# Shaping a minibinder against a MYND-type domain-containing protein

The target is a MYND-type domain-containing protein from the Agaricomycetes fungi, possibly one domain of a longer chain.

Target sequence: MPSSTRTACRICSLPTTHWCSLCQNAWYCSEEHYRQDWPHHREQCQGSPQSSPRLTATPSPTEAEHISTAGVLFVSDEERPRFISVKCRPPAQPLLQAYFDSPPESVVLTQGLNGEPLRFPLHIFFSPIALAKGSPINRPIYHITSGAAPKAWCGNVVALKFSGARRQAYTEAGANDLPALSAYFLSYR

The binder is a 63-residue minibinder with the starting sequence: QSPDLSDDDLDLMAGFSDQQIYDYLFGRNSPQFYKLTGSKKKVKRIIKRLAEYFREYLDAKAQ

Predicted complex (target, then binder):
Amino acid sequence: MPSSTRTACRICSLPTTHWCSLCQNAWYCSEEHYRQDWPHHREQCQGSPQSSPRLTATPSPTEAEHISTAGVLFVSDEERPRFISVKCRPPAQPLLQAYFDSPPESVVLTQGLNGEPLRFPLHIFFSPIALAKGSPINRPIYHITSGAAPKAWCGNVVALKFSGARRQAYTEAGANDLPALSAYFLSYR
Amino acid sequence: QSPDLSDDDLDLMAGFSDQQIYDYLFGRNSPQFYKLTGSKKKVKRIIKRLAEYFREYLDAKAQ
């Protein structure tokens, strides 16, 4: 169904067909309002910070170009990790708004439990501000480390698995990834 | 991704200790946990937690 409505500018609510080139999830009626909102938007923008942010016009966004992959979700107030389906925009752009109040940061785990290079590196997303916001300690991480992690983890955490060392796509993360994740959390200072 | 587990596999694993479930599914990784924690007691707790989660996974898969 083609969209007959346009998403409203985040500054003035004017209908628009222009959006942030990086995340393709924020609409602005003009370059001025894009620049005005950028200090706020950049905290929520899921696009790569390596590219220059630009306001671009595009045909109405299609709904359909996502691939689902299995990930591991550590919801801070649950007792155990969950396996979830995560929609990803190829290549390797996961849609994580449902899990984070603000744009997450990420790290890539390249070494396994025994220090060996992982054939399938793990991409770990977390909130850099959860502790400062007073978010509770992440109970599933506490659970799989039996409270032995040297630093407190707060807020939700999502782990995805790359299909290879080139980090160009994801494959399914599962229960066999929990030992490497536990070791990572145990080693984090 | 593990292949589907048979009913015989599930019956066999129902009698396993937490350490045996871990070893069957994840391999023998206890030395690295000892390095990270410095404590056999902490390692046993971690293995127990991982095995408890995996038992629940096995139960859900068997339905």
């Amino acid at each position: 169904m083609p969209s007959s409505t346009r998403t409203a500018c985040r500054i003035c609510s004017l209908p628009t067909t222009h959006w942030c080139s990086l995340c393709q999830n924020a609409w602005y009626c003009s370059e001025e309002h894009y620049r005005q909102d950028w200090p706020h938007h950049r905290e929520q923008c899921q696009g790569s910070p390596q590219s220059s942010p630009r306001l671009t016009a595009t045909p109405s966004p299609t709904e359909a170009e996502h691939i689902s992959t299995a990930g591991v979700l550590f919801v801070s107030d649950e007792e155990r990790p969950r396996f979830i389906s995560v929609k990803c925009r190829p290549p390797a752009q996961p849609l994580l708004q449902a899990y984070f109040d603000s744009p997450p940061e990420s790290v890539v785990l390249t070494q396994g439990l025994n220090g060996e290079p992982l054939r399938f590196p793990l991409h770990i997303f977390f909130s850099p501000i959860a502790l400062a916001k007073g978010s509770p300690i992440n109970r599933p991480i506490y659970h799989i480390t039996s409270g032995a992690a040297p630093k407190a983890w707060c807020g939700n955490v999502v782990a995805l698995k790359f299909s290879g060392a080139r980090r160009q796509a994801y494959t399914e993360a599962g229960a066999n990834d929990l030992p490497a994740l536990s070791a990572y959390f145990l080693s984090y200072r | 991704q593990s292949p589907d587990l048979s009913d015989d596999d599930l019956d066999l694993m129902a009698g396993f200790s937490d350490q045996q479930i871990y070893d069957y599914l994840f391999g023998r990784n206890s030395p690295q946990f000892y390095k990270l924690t410095g404590s056999k007691k902490k390692v046993k707790r971690i293995i127990k937690r991982l095995a408890e989660y995996f038992r629940e996974y096995l139960d859900a898969k068997a339905q």

The site centres on two helical stretches of the target, H143 to T145 and A175 to S187. They offer nonpolar side chains, including I144, L178, P179, A183 and L186, alongside polar ones such as N176. Target loops add R80, L113, N114 and S146, and a strand supplies F83. The starting binder meets this surface with helices 2 and 3.

All structures and effects on binding described here come from computational prediction, not laboratory measurement. Each round mutates the running best, which at first is the starting design.

## Round 1: I46W

I46W is flagged for a large predicted loss of affinity. Binder I46, in helix 3, rests against target T145, S146 and L186. With tryptophan there, the binder can no longer be placed reliably, perhaps because the broad indole cannot fit where a compact, branched side chain does. The mutation is dropped.

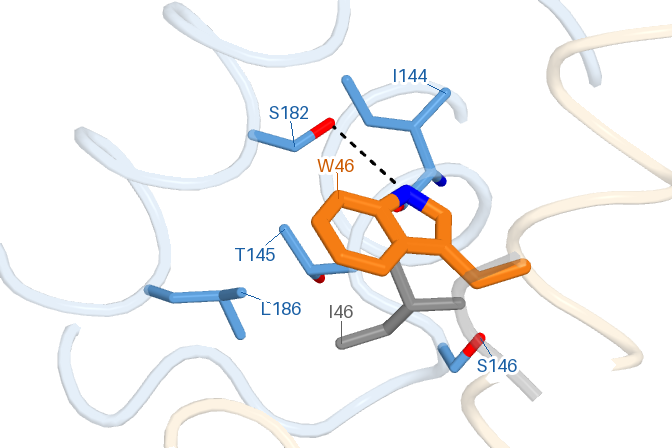
I46W with target I144, T145, S146, S182 and L186, showing the old side chain in gray, the new one in orange and target residues in blue. Only one of the repeated predictions is pictured each time, with dashes for its possible hydrogen bonds; the text counts only contacts that most of the models share.

## Round 2: L36V+I46R

The binder receives L36V+I46R, and the computed outcome for binding is a steep decline. Binder L36, in helix 2, lies against target A183, L186 and S187, sharing L186 with binder I46. The variant has no dependable bound arrangement. Valine shortens one nonpolar side chain and arginine replaces another with a charge, so either could be responsible. The starting design stays.

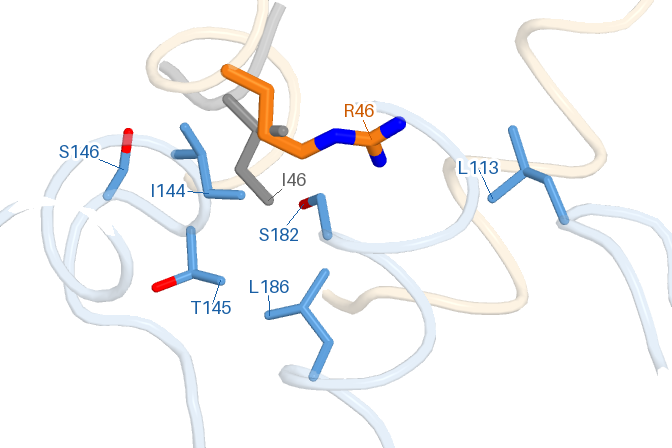
I46R, laid onto the earlier design's pose, with target L113, I144, T145, S146, S182 and L186.

## Round 3: E56D

One would expect E56D to bind much more tightly than the running best. In binder helix 3, both glutamate and aspartate form a salt bridge with target R80. Elsewhere, binder K42 now meets target S146, binder I46 reaches target I144, and binder Y57 touches target G174. Binder Q32 and R45 lose target N114 and S146, respectively.

Aspartate is one methylene shorter, so keeping the bridge may seat the helix more favorably. E56D is carried forward.

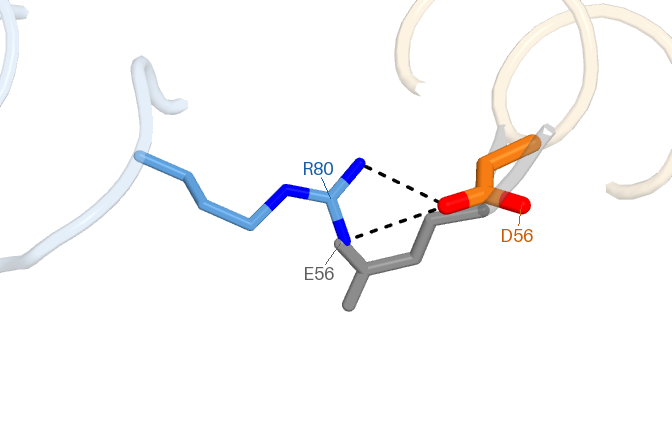
E56D with target R80.

## Round 4: I46L

For I46L, the modelled result is a large loss of binding relative to the running best. Binder I46 now sits against target I144, T145 and S146, whereas the leucine variant yields no trustworthy placement. The two residues match in size and are both nonpolar, but branch at different carbons. Together with the tryptophan result, this suggests that the position depends on isoleucine's particular shape. I46 stays.

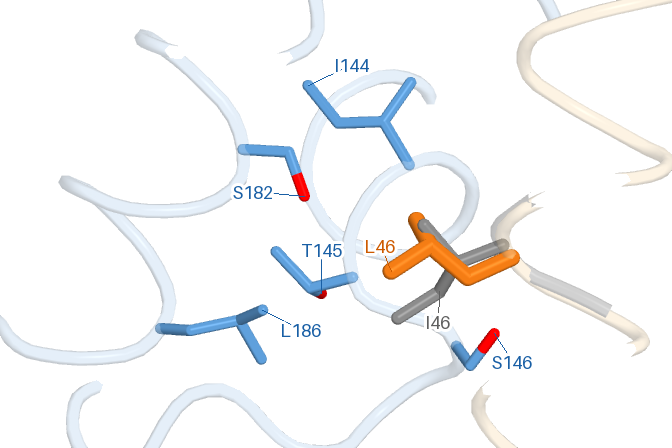
I46L with target I144, T145, S146, S182 and L186.

## Round 5: F54S

F54S is flagged for a large predicted gain in affinity. Binder F54, in helix 3, covers target A175 and N176, while serine only grazes A175. The binder shifts, bringing its L5 onto target P179 and its L10 onto target N176. Binder F26 leaves target P179, and binder R49 loses a hydrogen bond to the backbone of target H143.

Removing the ring plausibly lets the binder's N-terminal region approach: a residue can make contacts and still obstruct a better arrangement. F54S joins the running best.

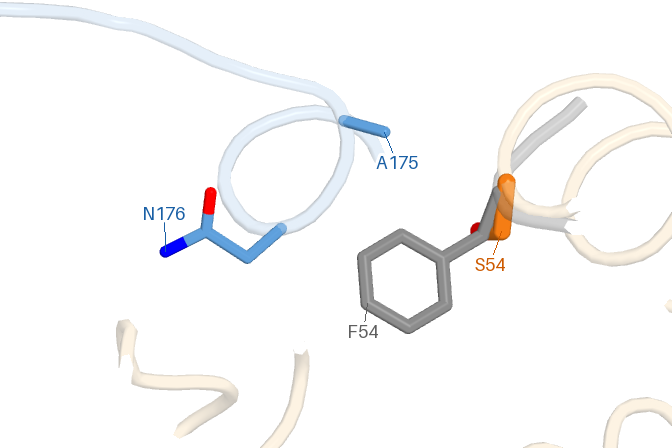
F54S with target A175 and N176.

## Round 6: G27N+Q32H

The binder takes G27N+Q32H, and predicted binding declines sharply. Within helix 2, binder G27 has no consistent target contact, and binder Q32 leans on target L113. The variant cannot be positioned with confidence, so it offers no contacts to interpret. Replacing glycine might strain the backbone, but this round cannot separate the mutations. The pair is dropped.

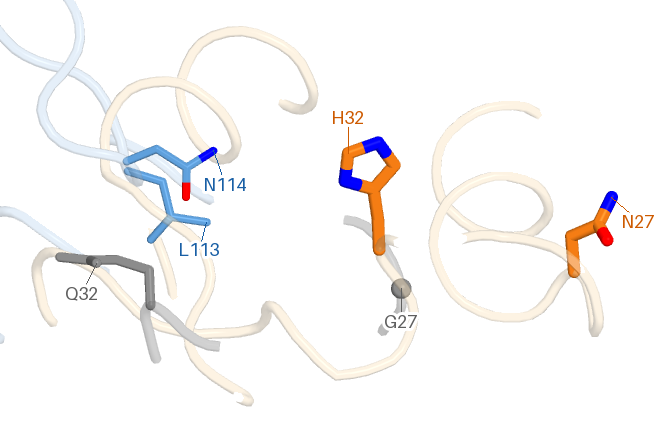
G27N+Q32H, laid onto the earlier design's pose, with target L113 and N114.

## Round 7: L10F+D56E

One would expect L10F+D56E to bind far more weakly than the running best. In binder helix 1, F10 keeps leucine's contact with target N176 and adds target A175. Binder E56 still pairs with target R80. Binder Y53 gains a hydrogen bond to that arginine and contact with target H143, and binder R45 regains target S146.

However, binder I46, L50 and Y53 all lose target I144. That nonpolar packing may outweigh the additions, though neither mutation can be singled out here. Both are dropped.

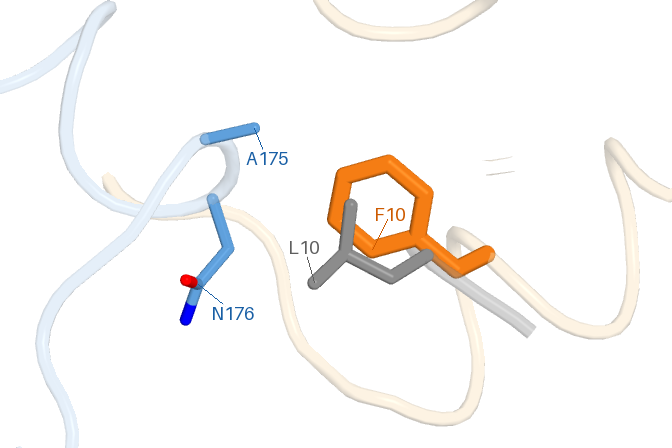
L10F with target A175 and N176.

## Round 8: N29L+Q32H

For N29L+Q32H, the computed result is a gain in binding over the running best. In helix 2, binder N29 only brushes target P179, whereas leucine settles against it. Binder H32 keeps glutamine's contact with target L113 and adds target N114, which binder P3 now also meets.

Leucine is a natural partner for proline's nonpolar ring, but the credit belongs to the pair, and both are carried forward. Histidine's presence here hints that G27N was the difficulty in round 6.

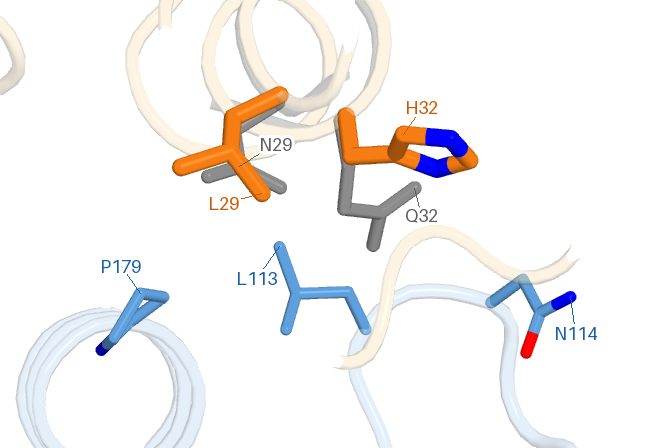
N29L+Q32H with target L113, N114 and P179.

## Round 9: Y57F

Y57F is flagged as making little difference to predicted affinity. Either ring, projecting from binder helix 3, lies against target F83, G174 and A175. The aromatic surface therefore seems to do the work, with little help from the hydroxyl. The running best keeps Y57.

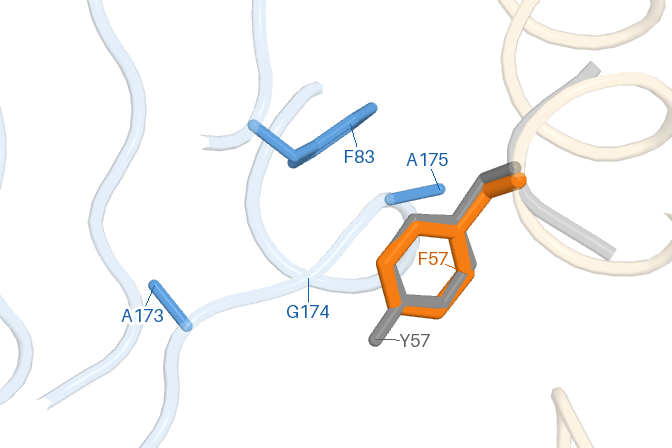
Y57F with target F83, A173, G174 and A175.

## Round 10: L10F

L10F is made alone, and the modelled outcome for binding is a steep decline. The ring again adds target A175 to leucine's contact with target N176, while binder D4 loses target L118. As with F54, a phenylalanine beside target A175 and N176 may hinder the seating of the binder's N-terminal region. L10F could thus account for round 7, although the background differs. L10 stays.

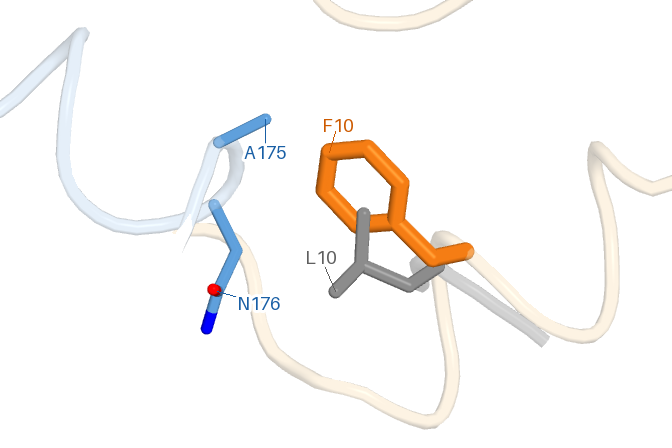
L10F with target A175 and N176.

## Round 11: L29M

One would expect L29M to bind about as tightly as the running best. Methionine preserves the helix 2 contact with target P179 and also reaches target L113, while binder S6 gains a backbone hydrogen bond to target N176. These additions bring no evident benefit, and either nonpolar side chain appears adequate. L29 is retained.

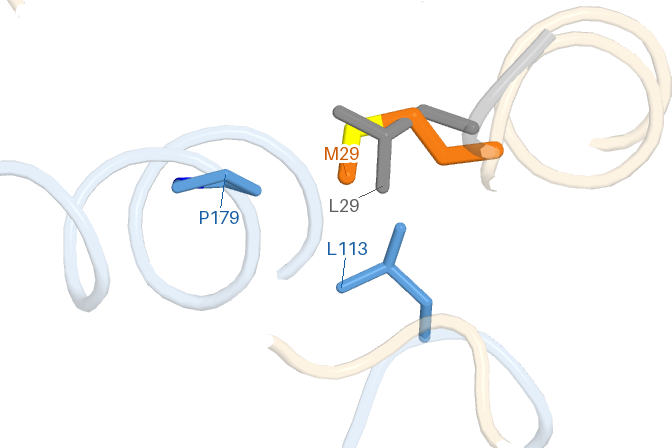
L29M with target L113 and P179.

## Round 12: D7N

For D7N, predicted binding is roughly at parity with the running best. Binder D7, in helix 1, hydrogen-bonds to target N176, which asparagine hardly reaches. The bond seems to contribute little, perhaps because water can satisfy the same groups. D7 stays.

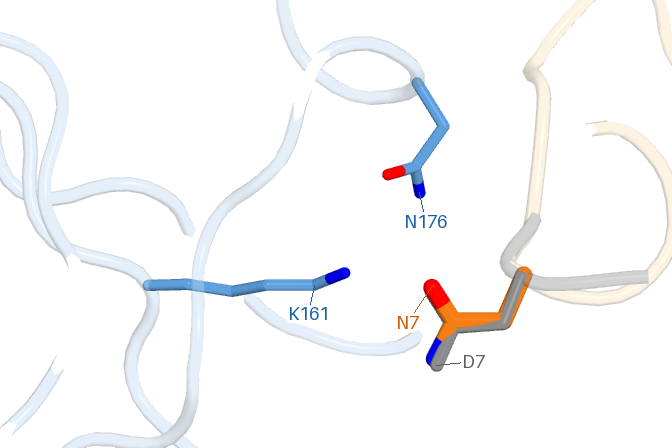
D7N with target K161 and N176.

## Round 13: R45K

R45K is flagged as roughly neutral for computed affinity. Binder R45, in helix 3, lies along target S146. The shorter lysine keeps the positive charge but only skims that serine, suggesting that this contact is dispensable. The running best is unchanged.

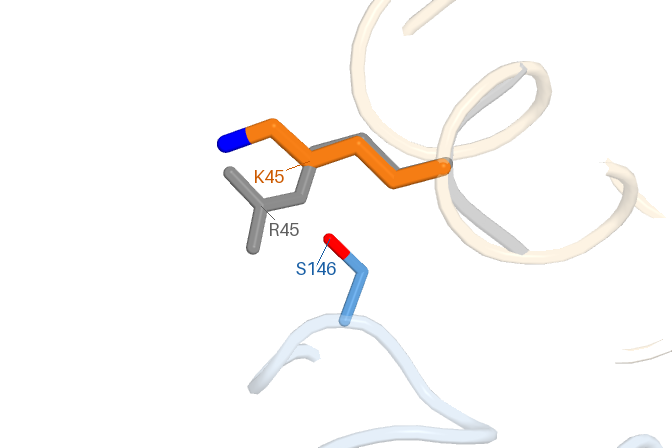
R45K with target S146.

## Round 14: L36F

The binder receives L36F, and modelled binding is essentially unchanged. In helix 2, phenylalanine retains leucine's contacts with target A183 and L186 and extends to target S187. This patch apparently has room for a larger nonpolar group without rewarding it. L36 stays.

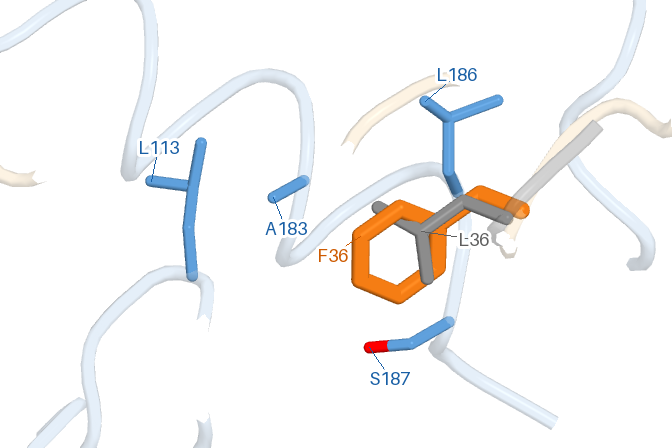
L36F with target L113, A183, L186 and S187.

## Round 15: L50F

One would expect L50F to bind about as well as the running best. Binder L50, in helix 3, nestles against target L178 and P179. Phenylalanine keeps both and adds target S182. Leucine probably covers the useful nonpolar surface already, and it is retained.

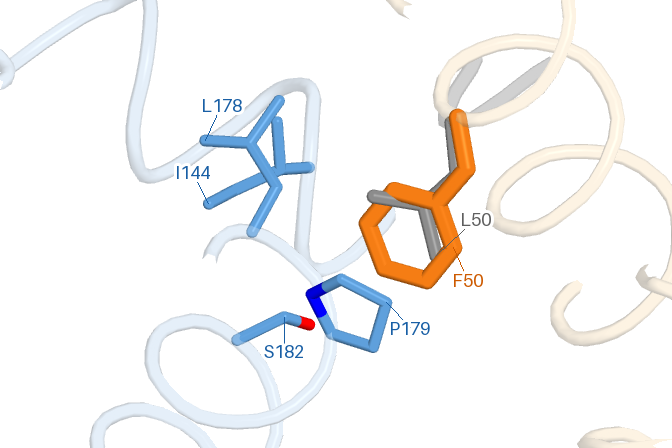
L50F with target I144, L178, P179 and S182.

## What the target wants from a binder

The overall best is the round 8 design, N29L+Q32H+F54S+E56D. It is predicted to bind far better than the start, with a confidently modelled interface.

Final sequence: QSPDLSDDDLDLMAGFSDQQIYDYLFGRLSPHFYKLTGSKKKVKRIIKRLAEYSRDYLDAKAQ

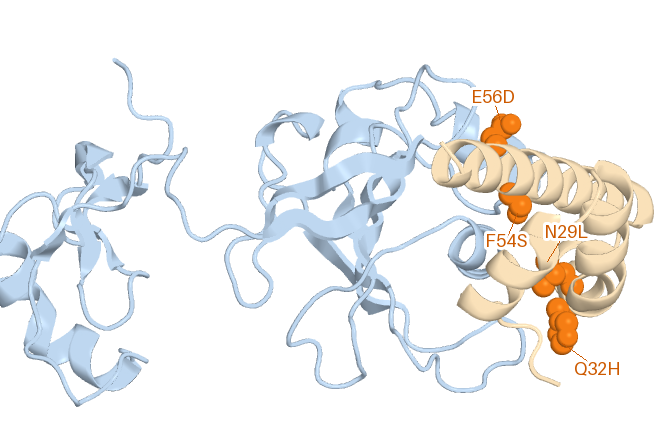
The final complex, with the target pale blue, the binder pale orange and the side chains changed by N29L+Q32H+F54S+E56D as orange spheres.

The predictions favor a nonpolar face over the target's helices, built from binder L29, F33, L36, I46, L50 and Y53, though F33 and Y53 are judged from contacts alone. Binder position 46 appears to need isoleucine, since both tryptophan and leucine fare badly. Other binder positions are more forgiving: 29 accepts methionine, and 36, 50 and 57 accept phenylalanine.

Around this face, the predictions favor the shorter acid, aspartate, at binder position 56 opposite target R80. They also favor binder H32 beside target L113 and N114, in combination with binder L29. Near target A175 and N176, they favor a small serine at binder position 54 and leucine at 10, with phenylalanine avoided at both.